The target is a kinesin light chain from Rotaria, possibly a single domain of it: MGEYSKALSSYERSLEIKKIALPPNHPDLASSYVNIGTVYAKKGEYSKALSSYERSFEIRKIALPPNHPDFAQSYNNIAVVYDNMGEYSKALTYYEKAQEIWKKSLPPTHPHIAMVKTNIEDVKKKM

The starting design was a 65-residue minibinder: SEENYYYSEKLVKIMDKFLDKAVEEFLEEEEKNGNDDEFDEDTFDRYIDIILDIALDIIKILKKQ

Predicted starting complex, target first:
Amino acid sequence: MGEYSKALSSYERSLEIKKIALPPNHPDLASSYVNIGTVYAKKGEYSKALSSYERSFEIRKIALPPNHPDFAQSYNNIAVVYDNMGEYSKALTYYEKAQEIWKKSLPPTHPHIAMVKTNIEDVKKKM
Amino acid sequence: SEENYYYSEKLVKIMDKFLDKAVEEFLEEEEKNGNDDEFDEDTFDRYIDIILDIALDIIKILKKQ
Repeated sequence: MGEYSKALSSYERSLEIKKIALPPNHPDLASSYVNIGTVYAKKGEYSKALSSYERSFEIRKIALPPNHPDFAQSYNNIAVVYDNMGEYSKALTYYEKAQEIWKKSLPPTHPHIAMVKTNIEDVKKKM
Repeated sequence: SEENYYYSEKLVKIMDKFLDKAVEEFLEEEEKNGNDDEFDEDTFDRYIDIILDIALDIIKILKKQ
């Protein structure tokens, strides 16, 4: 538990440094919120994970075009949290949003294409 | 200036790469069921803090110019 606390405080400090170095809504600020959300998800604090991923999502909405592959990353991260919470209908919806974007923005051999396809198949088995 | 912004952005990307790797290794060691006492958490904490301190100092210099 102390290990997650150090990871969180380190990522939060990194975020504050980035806020000094970068203009508002820079995509690298969104990356900090993804990192923070991922640590919360590993702790099983799913509400906090979702909140952090939503902040990343809002920055990416401003900073990136709608078909940017990082936008799909945002949907996939949210889907993984709902999957872990056992909310498989919601998880499937977000996985499919991620898949739609990645199919349009990445080559078919990209690892994210295979990964999201597997996640969709797996969550469907749990439904 | 644009040159200072370029270096600030590059420094942030380097800081991110290092921090992600360090945190990944730290969390990976906690999740293992192996010999756990070989990981020196105090040294890990110092490395992270030193990198963040250095990055902040450099960024402050770049923003002053």

The site was mostly helical. The binder's first helix ran from the target's L22, P23 and H26, past K18 and Y11, to E3, Y4 and K42. Its second helix lay along the target's K6, S10, R13, I17 and I20. All structures and effects described here were predicted by a model and have not been verified by experiment. Each trial was compared with the baseline, the best design up to that point, and every swap refers to a binder residue.

Trial 1, I59V, was predicted to be harmless, and the baseline stayed. Valine touched the target's I20 and A21 just as isoleucine had, suggesting that this hydrophobic contact on the second helix could spare a carbon.

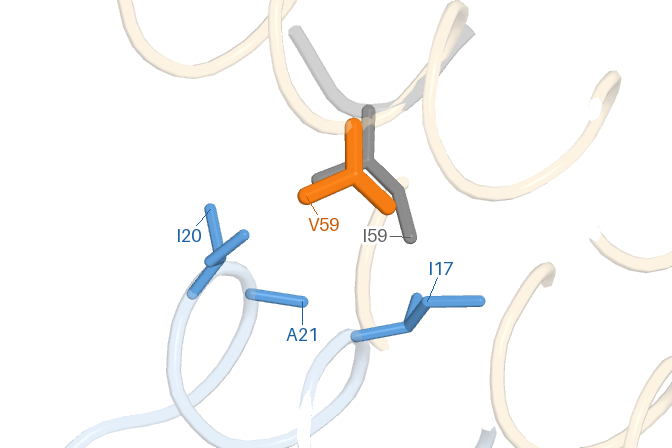
I59V beside target I17, I20 and A21, with the old side chain gray, the new one orange and target residues blue. The close-ups each come from a single predicted structure, whose polar contacts are dashed; the text counts only contacts that most of the models share.

With F26K in trial 2, computed binding went up. Phenylalanine had rested against the target's E3, while lysine touched both E3 and K6, and the binder's L27 also reached E3. A flexible side chain may suit this charged patch better than an aromatic ring, although no salt bridge appeared. F26K joined the baseline.

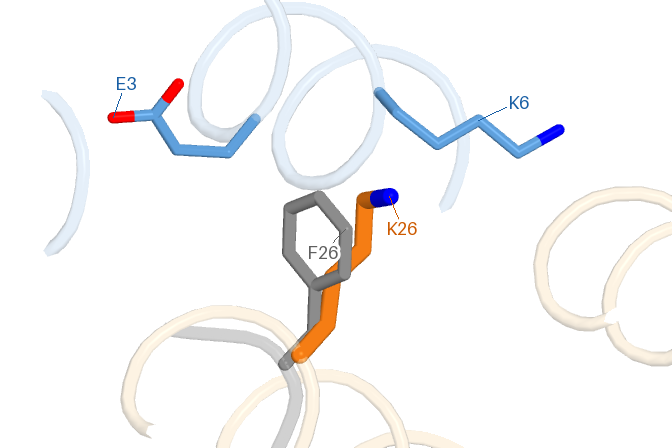
F26K with target E3 and K6.

Trial 3 tried E9Q, which left computed binding about level and was not kept. Glutamine preserved the hydrogen bond to the target's H26 and removed a negative charge near its D28, but no longer packed against L22 or H26. Those effects may have cancelled out.

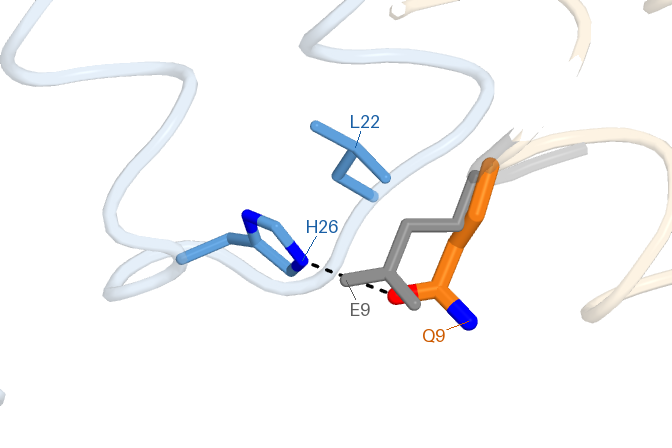
E9Q with target L22 and H26.

V12I/K26L/D45E, in trial 4, was predicted to be tolerated, leaving the baseline unchanged. I12 held on to the target's K18 and traded L22 for A21, while E45 stayed against K6. L26 touched target E3 and K6 as lysine had, a hint that position 26 did not depend on a positive charge, though the other swaps could have masked a loss.

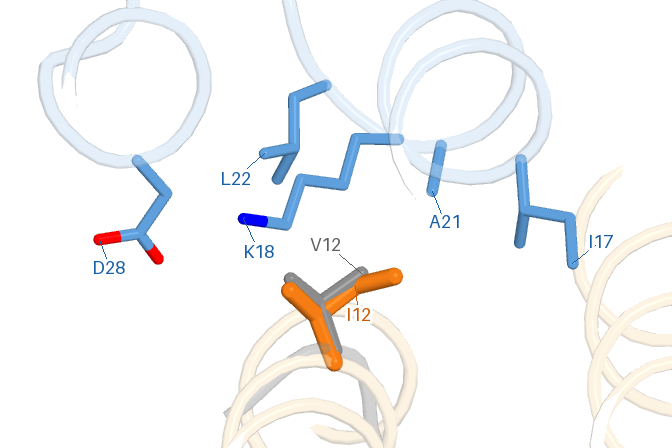
V12I with target I17, K18, A21, L22 and D28.

In trial 5, V23A/L27I/D45E was predicted to bind worse. On the first helix, V23 had packed against the target's A7 and Y11, but alanine only grazed Y11. I27 held none of leucine's contacts with target E3, Y4 and K42, and the binder's D20 lost both its hydrogen bonds. E45 still touched target K6. This stretch of the first helix seemed to have loosened, but no single swap could be blamed.

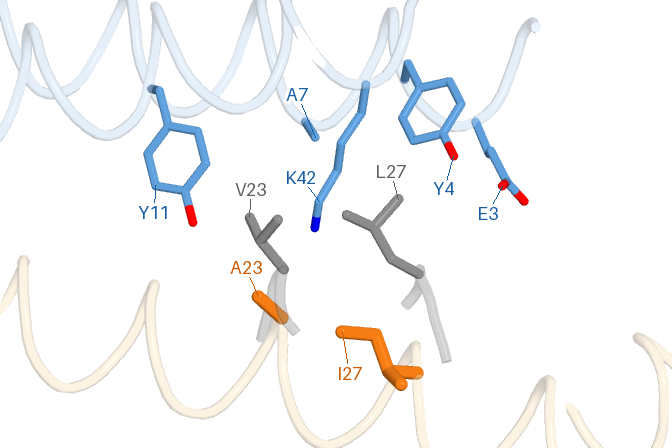
L27I and V23A with target E3, Y4, A7, Y11 and K42.

Computed binding fell steeply with E9S/D16W/V23P in trial 6. The model could not place this variant reliably, so only the old contacts offered clues. The swaps replaced the binder's hydrogen bond partner for target H26, its salt bridge partner for K18, and the valine against A7 and Y11. Proline also lacks the backbone NH that a helix needs, so it may have distorted the first helix.

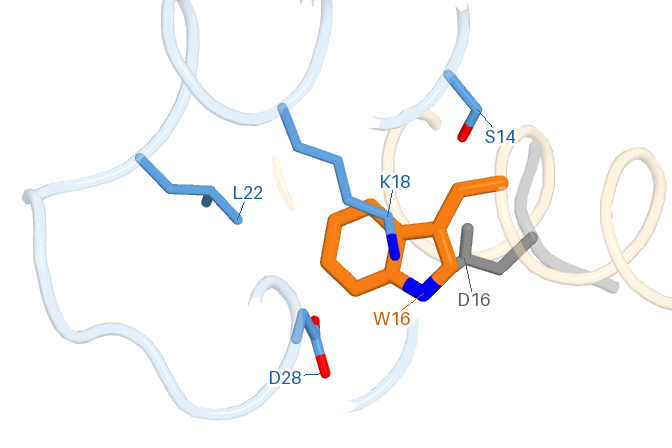
D16W laid onto the baseline's pose, with target S14, K18, L22 and D28.

Trial 7 combined L19F/E41Q/L52M and was predicted to be highly damaging, with no dependable bound structure. E41 had hardly met the target, but both leucines were central: L19 lay on the target's S10 and Y11, and L52 on S10, R13 and I17. A rigid ring and a longer chain may have fitted poorly where the helices sat so close.

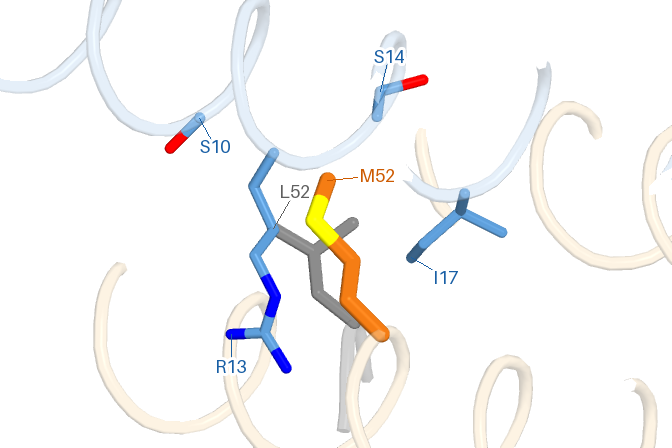
L52M with target S10, R13, S14 and I17.

For D20Y/D45Q/L56I, trial 8, computed binding went down. Tyrosine leaned on the target's N35 but gave up aspartate's hydrogen bonds to Y11 and N35. I56 kept the contact with target I17, Q45 added a hydrogen bond to S10, and new salt bridges reached K6 and K42. These gains may not have made up for the lost bonds and thinner packing around target L22 and H26.

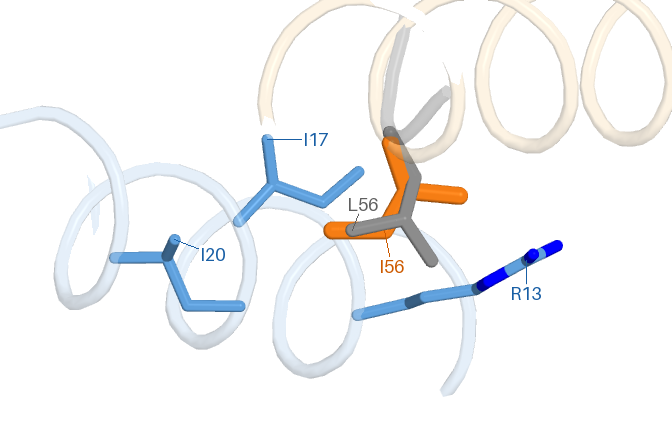
L56I with target R13, I17 and I20.

L19N/D20W/D49Q was predicted to bind far worse in trial 9, and its position on the target was uncertain. It put a polar group where leucine had covered the target's Y11, a bulky ring where aspartate had bonded to Y11 and N35, and a neutral amide in place of the acid paired with K6. Any of these could have contributed.

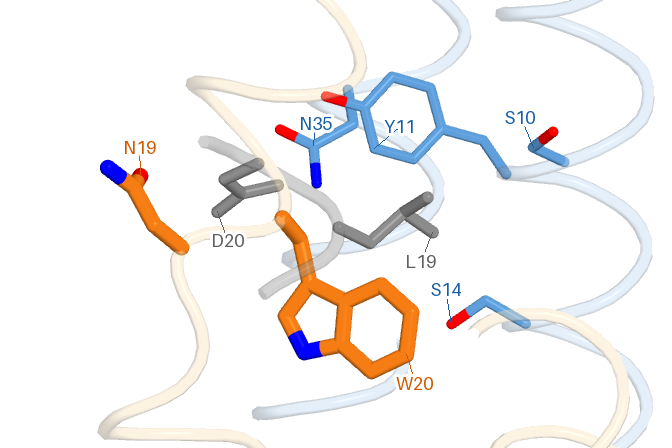
D20W and L19N laid onto the baseline's pose, with target S10, Y11, S14 and N35.

Trial 10, E29I, made little difference to computed binding and was not carried forward. Neither side chain had a lasting contact with the target, so the added hydrophobic surface presumably had nothing to cover.

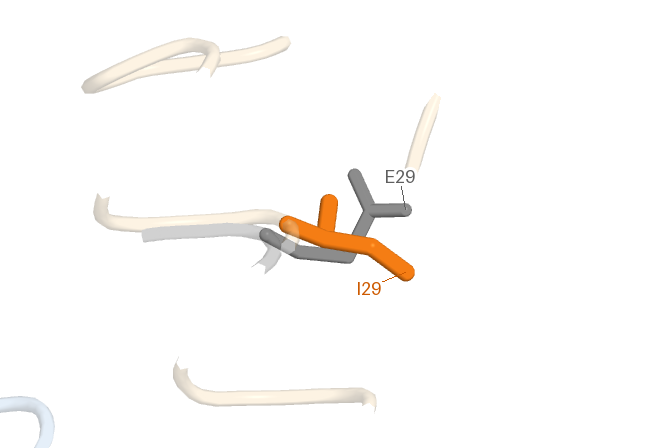
E29I, with no target residue near enough to draw.

In trial 11, V12M/D16E/L52D was predicted to be very harmful. No trustworthy complex emerged. The first two swaps lengthened side chains that had met the target's K18, one by packing and one through a salt bridge. The third put a charge where leucine had covered target I17. Burying a carboxylate there would probably be costly, even with the target's R13 nearby, but that swap was not tested alone.

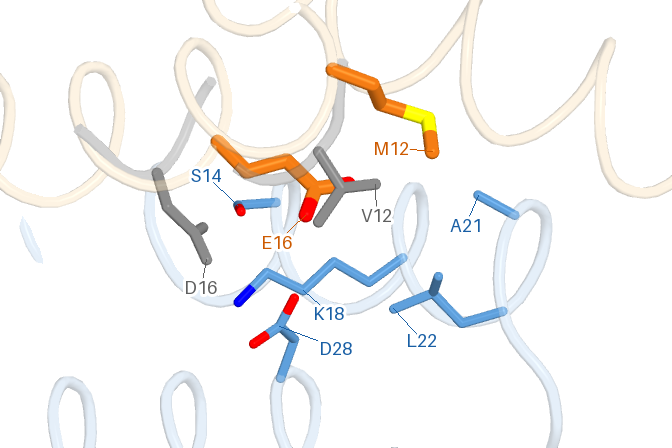
V12M and D16E laid onto the baseline's pose, with target S14, K18, A21, L22 and D28.

Trial 12 brought V23A/L27F/I48P, and computed binding dropped sharply. A23 touched the target's Y11 but lost A7, which F27 picked up while keeping Y4 and K42. P48, like the isoleucine before it, made little contact. These modest shifts did not explain so large a drop, though proline may have strained the second helix and alanine may have left a gap.

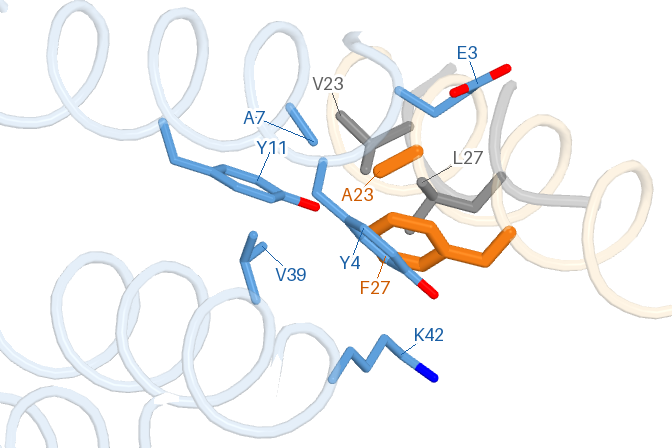
L27F and V23A with target E3, Y4, A7, Y11, V39 and K42.

D20N/L27I/D57K, in trial 13, was predicted to be advantageous. N20 kept the hydrogen bond to the target's N35 but not the one to Y11. I27 exchanged target E3 for A7 while holding Y4 and K42, and the binder's E31 gained a hydrogen bond to Y4 and a salt bridge to K42. Position 57 stayed clear of the target.

The binder's E9 and D16 also no longer sat close to the target's like-charged D28. Better seating of the first helix or the binder's reduced negative charge could have helped, but the credit could not be divided. All three swaps entered the baseline. I27 now made contacts it had lacked in trial 5, perhaps because V23 was there to support the helix.

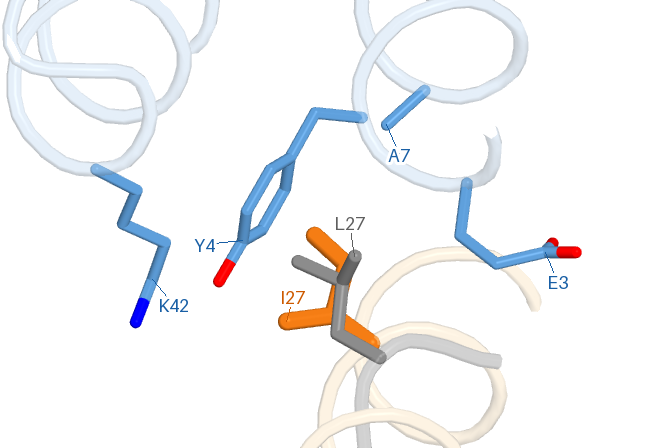
L27I with target E3, Y4, A7 and K42.

On its own in trial 14, D45E was predicted to be harmful. Glutamate added a salt bridge to the target's K6, which aspartate had only packed against. However, the binder's I48 lost K6, its I27 lost A7, and its E9 was again near target D28. The longer side chain may have nudged this baseline out of place, although it had been tolerated in the different setting of trial 4.

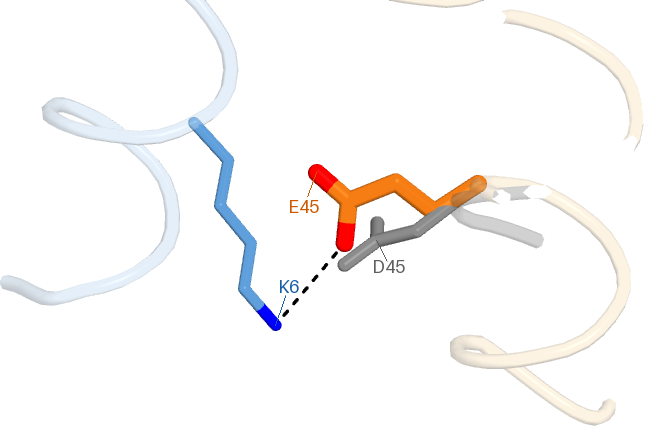
D45E with target K6.

Trial 15, S8L/V12I/D45E, was predicted to bind much worse. L8, like serine, only brushed the target's A21, and E45 touched K6 without a salt bridge. I12 added target A21 and D28 to valine's contacts, while the binder's E9 stopped packing on L22 and H26. D45E probably contributed, given trial 14, and extra bulk may have crowded this end of the first helix.

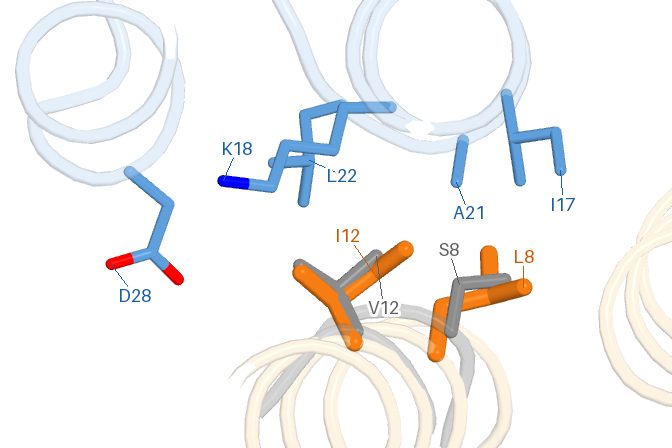
V12I and S8L with target I17, K18, A21, L22 and D28.

Trial 16 tested V23A alone, and computed binding went down a long way. The variant had no reliable placement on the target. Valine's two methyl groups probably filled the space against the target's A7 and Y11, which alanine is too short to do. That reading also fitted the losses in trials 5 and 12.

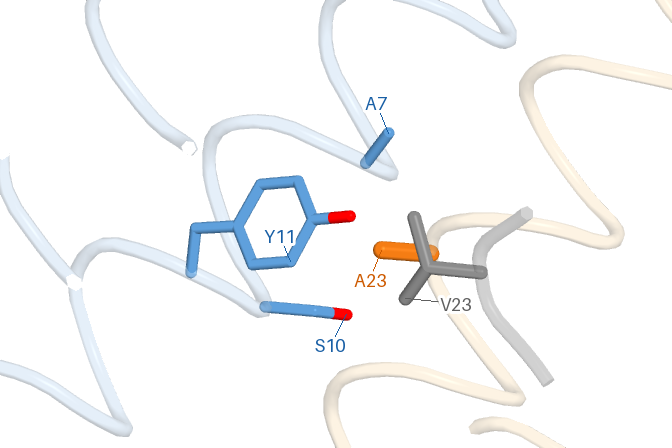
V23A with target A7, S10 and Y11.

S8W/M15N/N35L was predicted to be severely damaging in trial 17, and the model settled on no convincing complex. The binder's S8 and its loop residue N35 had made little or no contact, whereas M15 had stretched across the target's S14, I17 and K18. A short, polar asparagine would cover that surface poorly, though the bulky tryptophan could also have interfered.

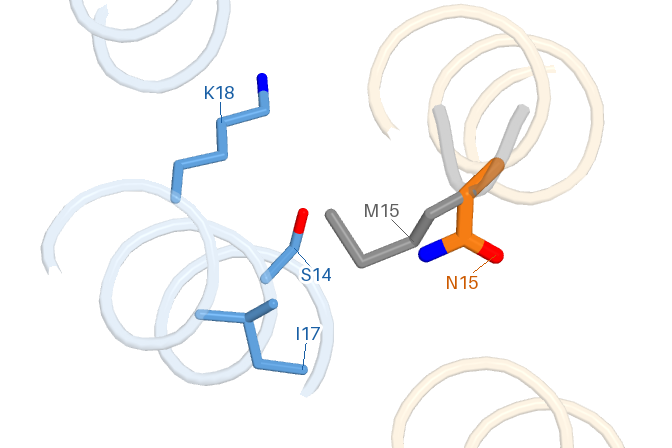
M15N with target S14, I17 and K18.

In trial 18, N20Q/I27F/E30R lowered computed binding. Arginine turned a like-charge encounter with the target's E3 into a salt bridge. But Q20 lost the hydrogen bond to target N35, F27 traded K42 for E3, and the binder's V23 and E31 lost their hold on A7 and Y4, respectively. The larger side chains may have unsettled more than the new charge pair could repay.

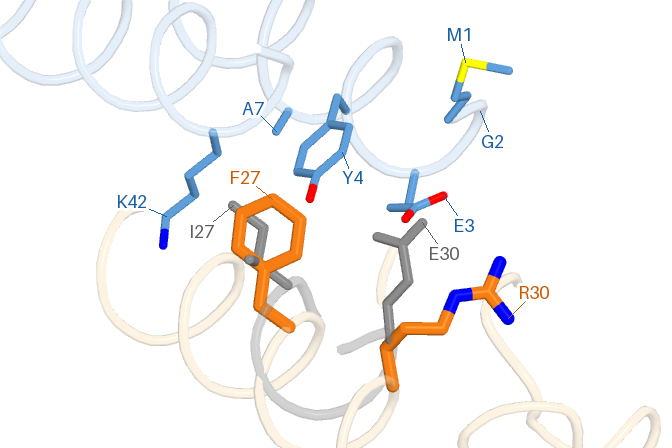
I27F and E30R with target M1, G2, E3, Y4, A7 and K42.

S8L by itself, in trial 19, was predicted to be harmless and was not kept. Leucine packed against the target's A21, which serine had only skimmed, while the binder's I59 lost target I20. This even trade suggested that S8L alone did not account for the drop in trial 15.

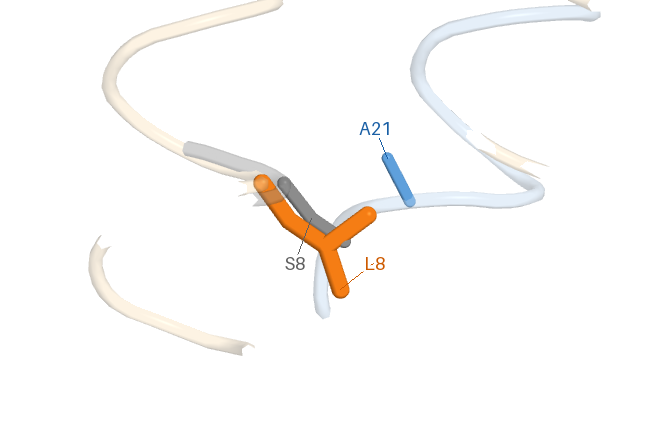
S8L with target A21.

The best design overall came from trial 13. It carried D20N/F26K/L27I/D57K, had a confidently modelled interface and was predicted to bind better than the starting design: SEENYYYSEKLVKIMDKFLNKAVEEKIEEEEKNGNDDEFDEDTFDRYIDIILDIALKIIKILKKQ

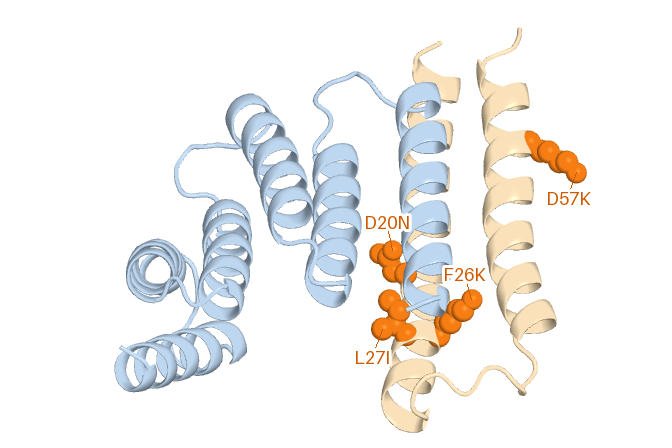
The final complex, with the target pale blue, the binder pale orange and side chains that differ from the start as orange spheres.

Against this target, the predictions favor two unbroken helices with a closely fitted hydrophobic core. The clearest case is the binder's V23 against target A7 and Y11. Binder M15, L19 and L52 also appear to carry the interface across target Y11, S14 and I17, though they were only changed alongside other residues. The edges seem more forgiving, with room for valine at binder position 59, leucine at 8 and glutamine at 9.

Around that core, the predictions favor a flexible, nonaromatic side chain at binder position 26, an aliphatic one at 27 and a small hydrogen-bonding one at 20, facing target N35. The best design keeps binder acids D16, E31, D49 and D53 paired with target K18, K42, K6 and R13, respectively, and binder K13 paired with target D28. The predictions argue against shrinking V23 or lengthening D45 in this design and, less directly, against helix prolines, polar swaps in the core and large rings at 16, 19 or 20. They favor preserving the overall fit over adding a salt bridge at its expense.